The starting design was a 63-residue minibinder with three helices, set against a coiled coil domain-containing protein from Deltaproteobacteria bacterium CG11_big_fil_rev_8_21_14_0_20_45_16. Every structure and binding outcome described here is a computer prediction, and none was measured.

Target sequence: MTQITNIKNTESQDSHVSNSPGDRDTFIGEIREKLNKIQTKMTSMRDDSSRLAGDLKKKADENLVKLDAKYKTIKSNLDELKNSTQANWKTDREEFQKSFEELSINFKGLFS

Starting binder: QFEYIMKKAENASEEELERLEEEFERALEEAKKAGDDDDDEEEEEELYAALIALRYLQIARIL

In silico complex, binder last:
Amino acid sequence: MTQITNIKNTESQDSHVSNSPGDRDTFIGEIREKLNKIQTKMTSMRDDSSRLAGDLKKKADENLVKLDAKYKTIKSNLDELKNSTQANWKTDREEFQKSFEELSINFKGLFS
Amino acid sequence: QFEYIMKKAENASEEELERLEEEFERALEEAKKAGDDDDDEEEEEELYAALIALRYLQIARIL
Repeated sequence: MTQITNIKNTESQDSHVSNSPGDRDTFIGEIREKLNKIQTKMTSMRDDSSRLAGDLKKKADENLVKLDAKYKTIKSNLDELKNSTQANWKTDREEFQKSFEELSINFKGLFS
Repeated sequence: QFEYIMKKAENASEEELERLEEEFERALEEAKKAGDDDDDEEEEEELYAALIALRYLQIARIL
């Protein structure tokens, strides 16, 4: 049994070789990446709003409050999905996707 | 203003939105350098507002 270097080989393989992909891990990772991108954009928008005044700032900040609420809801729903059992996963993922789609549509509808 | 930007960028690709973001950031930097005149504050305000709207559009694409 030549397992002495497994820890080091695992470390080098993670840089290029695909992990054992679970549909669960892939799905959660994709949503987490979207949330990270959204958080970065929200930070930039807050910085820009700090340079505004009057009605423009008021409207920008109001929209940021709504966006922050949606972000937090998605993040909370994702955390709950992470804790789903194997038996419930398929159903819980479908409920998450429906909730995510509803929030997306609601968000986009604010601009029409 | 906000609706105008959303309408112009409605069919913009992610790459086009990134190019617009870079163009507005560059214009903002130029407006800061040319800040000898009192009219430059109005231009900066419009550019900050446009950047906020553009980043909102980018989030809409992510969602």

The binder rested mainly on its third helix. Its I52, Y56, I59, A60 and terminal L63 faced a largely nonpolar surface that included target I38, M45, L67, F100, F107 and F111. Binder Y48, R55, Q58 and I62 ran alongside the target's charged residues from K34 to R51. From the other helices, M6 touched target F111 and E21 paired with target K41. Each step altered the working design, meaning the best one found up to that point.

Following I59->S and L63->W, the binder was predicted to bind more weakly, and the pair was discarded. Serine, in the third helix, lost isoleucine's contacts with target K41 and F107. The terminal tryptophan reached target Y71, I74 and L103 but also left F107. Lost packing on that aromatic ring may have outweighed the new contacts, though neither change was tested alone.

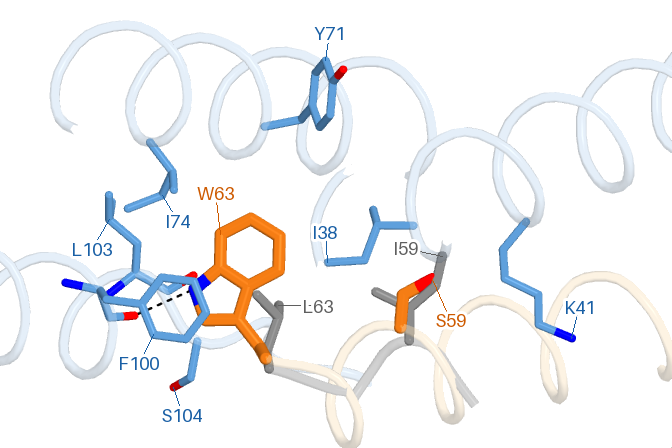
I59->S and L63->W near target I38, K41, Y71 and F100, with old side chains gray, new ones orange and target residues blue. Only one of the repeated predictions is pictured each time, with dashes for its possible hydrogen bonds; only those that persist from model to model count as bonds in the text.

Carrying E21->M in the second helix, the binder matched the working design in predicted binding, and E21 stayed. Methionine made no steady target contact, so the salt bridge to target K41 disappeared, as did the one between binder R55 and target D48. These charge pairs apparently contributed little overall, as is common where water competes for the charges.

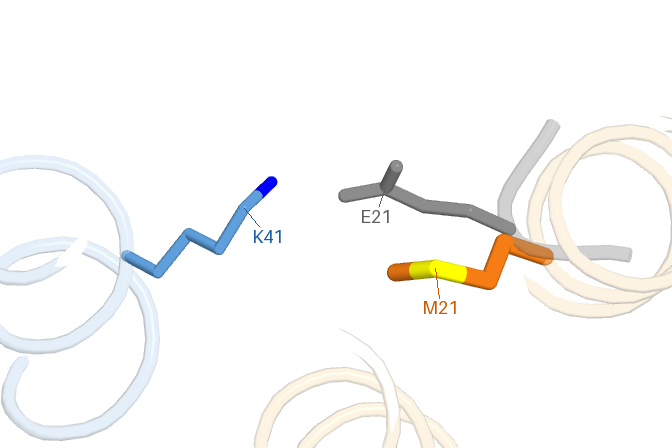
E21->M beside target K41.

Y48->K, in the third helix, seemed to hurt modelled binding and was dropped. Tyrosine had lain against target D48, R51 and L52. Lysine kept only the packing on D48 and brought its positive charge close to R51. Both the loss of the broad ring and repulsion from the arginine could have contributed.

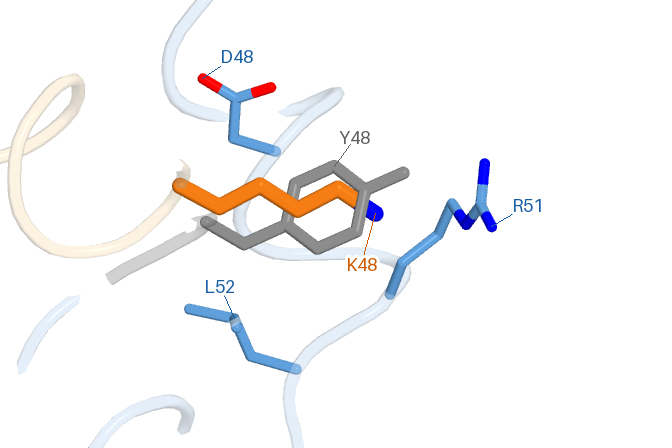
Y48->K with target D48, R51 and L52.

When it came to M6->L in the first helix, predicted binding stayed where it was, so methionine remained. Leucine touched target F111 just as methionine had, suggesting that either medium-sized nonpolar side chain could serve there.

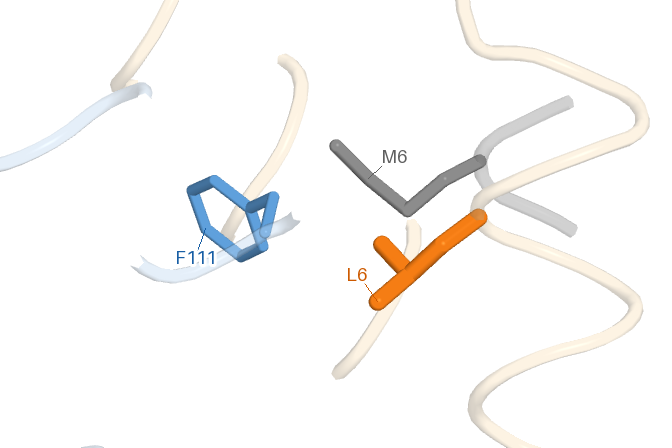
M6->L next to target F111.

Where Y56->F was made, computed affinity was preserved, and the working design kept its tyrosine. Removing the hydroxyl from this third-helix residue cost a hydrogen bond to the backbone of target N63. The ring still met target M45, N63, F107 and F111 and added L64 and L67, so extra nonpolar contact may have offset the loss.

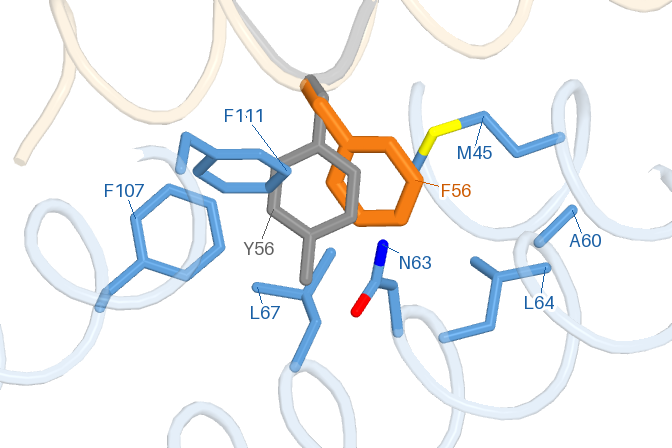
Y56->F among target M45, N63, L64, L67, F107 and F111.

Following R55->K, the binder was expected to bind more strongly, and this became the working design. Lysine retained arginine's salt bridge to target D48 and its packing on S44 and M45. It added a hydrogen bond to S44 and contact with K41. Its compact charged tip probably fitted this polar spot better than arginine's wide, flat one.

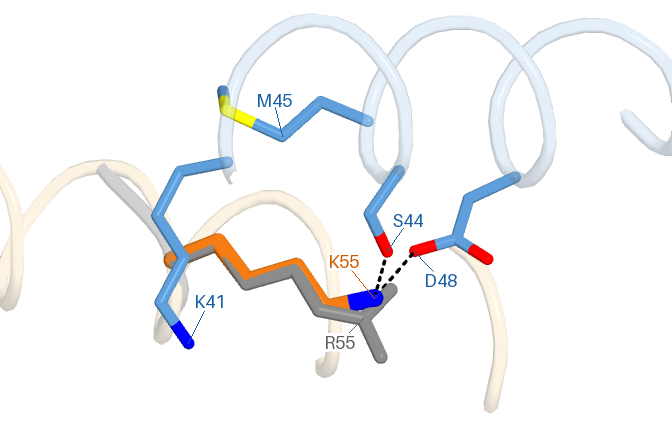
R55->K with target K41, S44, M45 and D48.

Carrying Y56->F, now alongside K55, the binder was essentially unchanged in predicted binding, and tyrosine again stayed. Phenylalanine once more added target L64 and L67 to the ring's neighbors, while binder K55 lost its contact with target K41. At this stage the hydroxyl appeared dispensable.

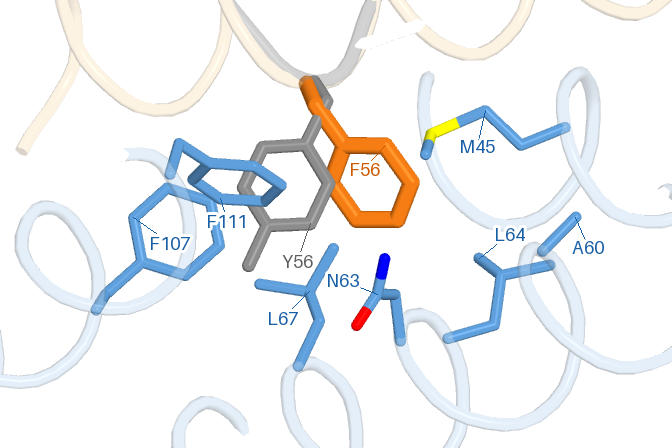
Y56->F surrounded by target M45, N63, L64, L67, F107 and F111.

A60->L, near the end of the third helix, appeared to help computed binding and was carried forward. Leucine met the same target residues as alanine, F107 and K108, but offered more nonpolar surface to the ring and to the lysine's hydrocarbon stem. Other contacts shifted too. Binder Q1 and F2 reached target L56, and binder I52 moved from target A60 to F111, while binder Y56 and I59 lost target M45 and L67, respectively. The gain may therefore have reflected a reseating of the binder as well as better local filling.

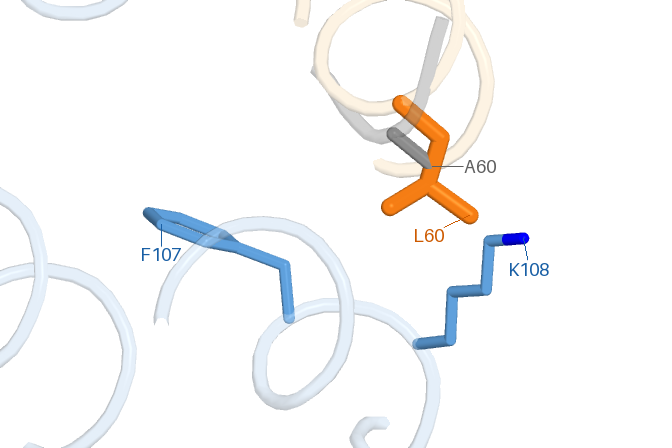
A60->L against target F107 and K108.

With M6->V and K8->M, both in the first helix, predicted binding got better, and both entered the working design. Valine only grazed target F111, where methionine had packed against it, and position 8 had no steady target contact before or after. The contacts did not explain the gain, and neither change could be credited separately.

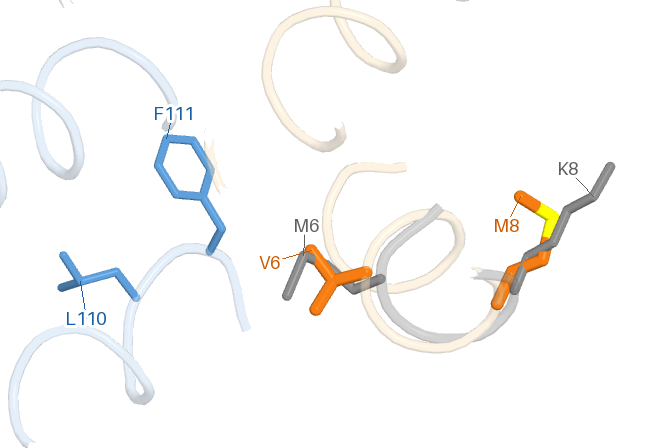
M6->V and K8->M, shown with target L110 and F111.

Where E45->N was made in the third helix, modelled affinity held level, so glutamate was retained. Asparagine kept the contact with target L52 and formed a hydrogen bond to the backbone of A53, while binder Y56 lost touch with target L67. A new hydrogen bond often yields little, because its partners must give up bonds to water.

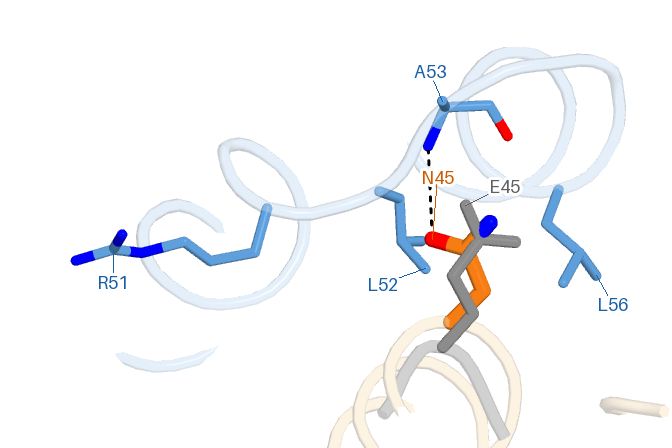
E45->N near target R51, L52, A53 and L56.

Following V6->F and I62->W, weaker binding was predicted, and neither was kept. Phenylalanine restored fuller contact with target F111. Tryptophan, at the end of the third helix, kept the backbone hydrogen bond to target K34 but traded packing on K34 for K41, while binder Q58 lost its own packing on K41. Either large ring may have crowded its surroundings.

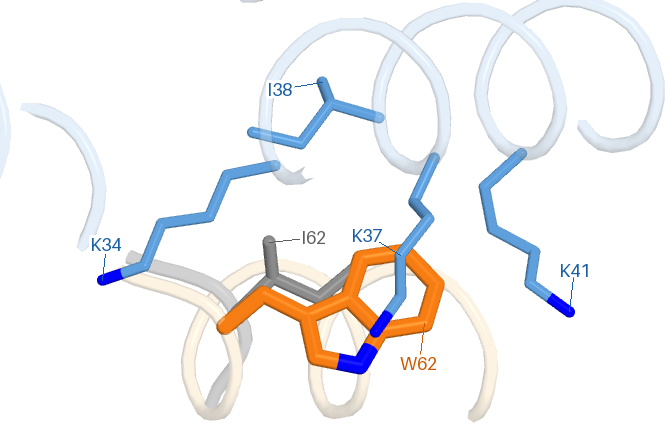
I62->W beside target K34, K37, I38 and K41.

Carrying Q1->S, the binder was about equal to the working design in expected binding, and glutamine stayed. The shorter side chain at the binder's N-terminus no longer made steady contact with target L56, which suggested that this contact was worth little.

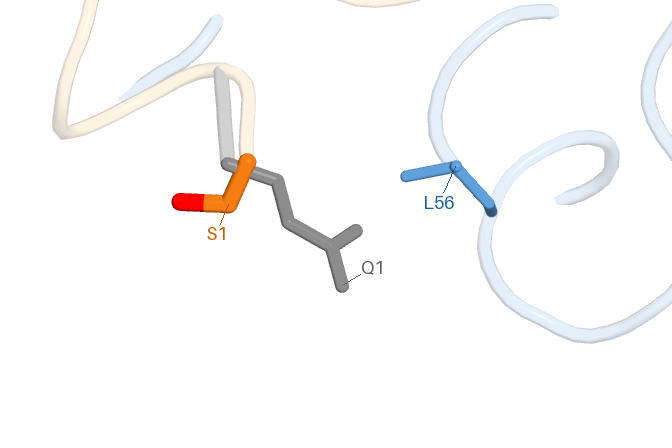
Q1->S near target L56.

Q1->L seemed to harm predicted binding and was set aside. Leucine touched target L56 as glutamine had, so the contacts offered no explanation. Since serine had been tolerated, this chain end may simply have been better suited to a polar residue.

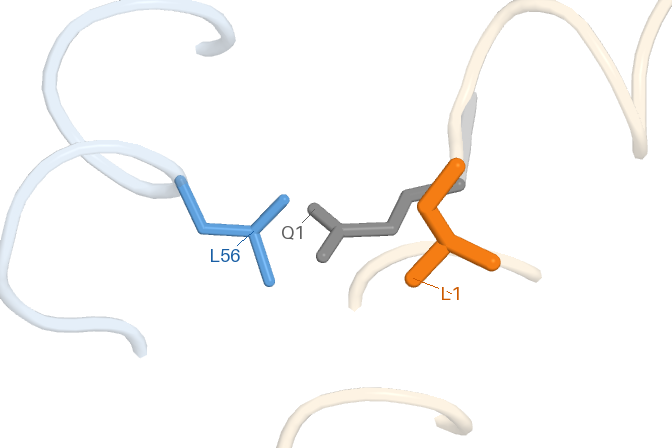
Q1->L beside target L56.

As for Q1->M with L60->Y, computed binding got worse, and the pair was discarded. Methionine scarcely reached target L56. Tyrosine kept leucine's contact with target K108 but lost F107, and binder Y56 parted from target L67. The ring may have been too bulky to sit as leucine did, although the change at position 1 could also have been responsible.

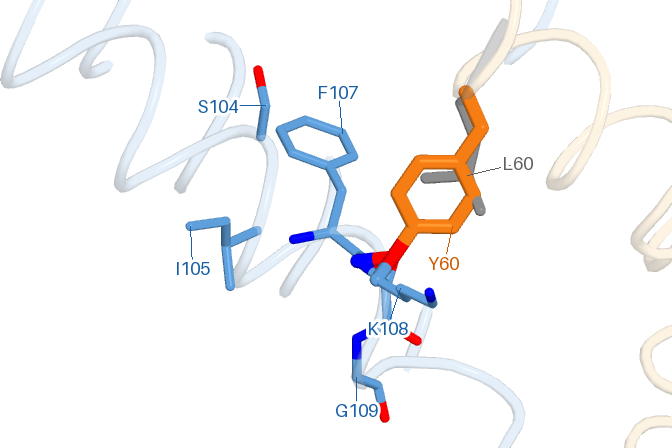
L60->Y with target S104, F107, K108 and G109.

Where Y56->W was made, predicted affinity slipped, and tyrosine was retained. By now binder Y56 lay against target L67, L110 and F111 and formed hydrogen bonds to the backbone of F107, K108 and L110. Tryptophan added packing on target M45 and F107 but lost those bonds, and binder I59 came away from F107. Phenylalanine had been tolerated in earlier designs, so excess bulk was a plausible cause alongside the missing bonds.

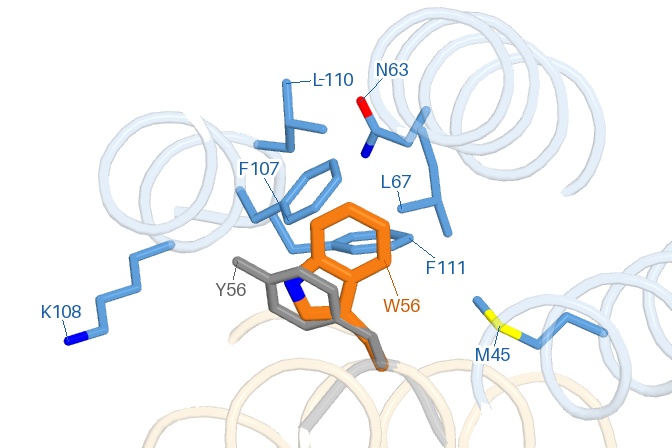
Y56->W among target M45, L67, F107, K108, L110 and F111.

Following D38->E and E45->N, the binder was modelled to bind about as strongly as before, and neither was adopted. Binder position 38, in a loop, made no steady target contact with either acidic side chain. Asparagine again bonded to the backbone of target A53 and touched L52, with no evident benefit.

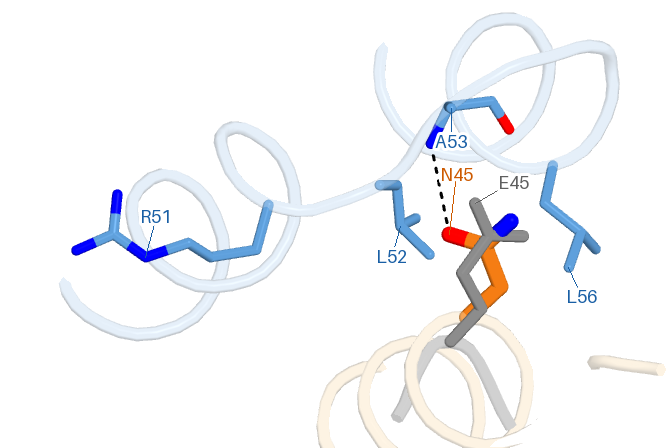
E45->N alongside target R51, L52, A53 and L56.

Carrying K55->Y and I59->W, the binder was severely impaired in predicted binding, and the working design stood. No reliable bound arrangement emerged, so the new contacts could not be read. Lysine had bonded to target S44 and D48, and isoleucine had fitted against I38, K41 and F107. Two large rings one helical turn apart may have blocked the close approach of the third helix, besides removing the salt bridge.

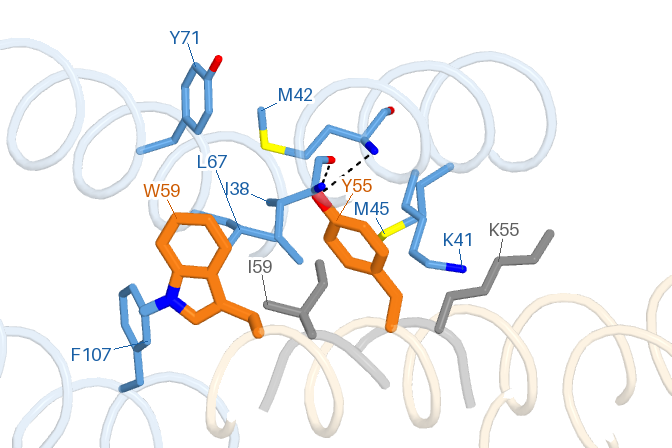
K55->Y and I59->W with target I38, K41, M45, L67 and F107.

E3->Q, in the first helix, seemed not to matter for computed binding and was not taken up. Glutamine kept the contact with the target's terminal S112 and added a hydrogen bond to its backbone. A bond to a chain end, which is often mobile, probably offered little stabilization.

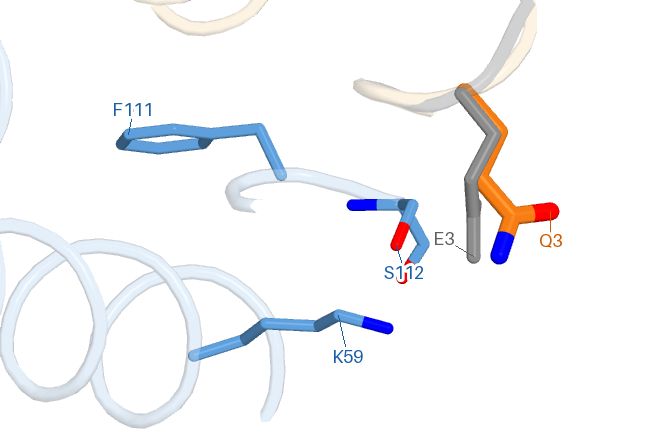
E3->Q near target K59, F111 and S112.

When it came to E43->I, expected binding remained much the same, and glutamate stayed. Although this position belonged to the third helix, neither side chain touched the target steadily, so the added nonpolar surface had no apparent partner there.

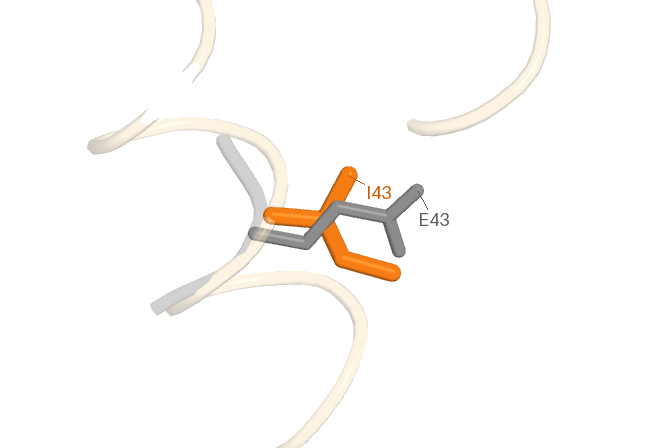
E43->I, with no target residue close enough to be drawn.

The best design overall combined R55->K, A60->L, M6->V and K8->M. It was predicted to bind far better than the starting design, with a confidently modelled interface.

Final binder: QFEYIVKMAENASEEELERLEEEFERALEEAKKAGDDDDDEEEEEELYAALIALKYLQILRIL

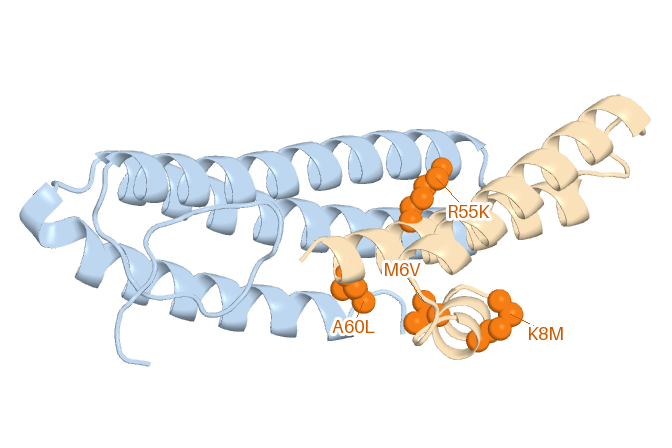
The whole final complex, with the target pale blue, the binder pale orange and side chains that differ from the start as orange spheres.

For this target, the predictions favored a helix presenting medium-sized aliphatic side chains to the surface around target I38, F100, F107 and F111. Binder I52, I59, L60 and L63 supplied these, with I62 against target K34, K37 and I38, and leucine outperformed alanine at 60. Position 56 suited a single aromatic ring, with phenylalanine matching tyrosine in the earlier designs where it was tried. Along the polar edge, lysine was favored at 55, beside target S44 and D48, and tyrosine at 48, beside target R51. In the first helix, F2 bridged target L56 and F111, and V6 and M8 helped as a pair for reasons the contacts left unclear.

The predictions disfavored lysine at binder position 48, leucine at 1 and tryptophan at 56. Designs that placed large rings at 6, 55, 59, 60, 62 or 63 also fared worse, although each of those rings arrived with a second change. Extra hydrogen bonds from positions 3 and 45 brought no predicted gain, and the salt bridge from position 21 appeared dispensable.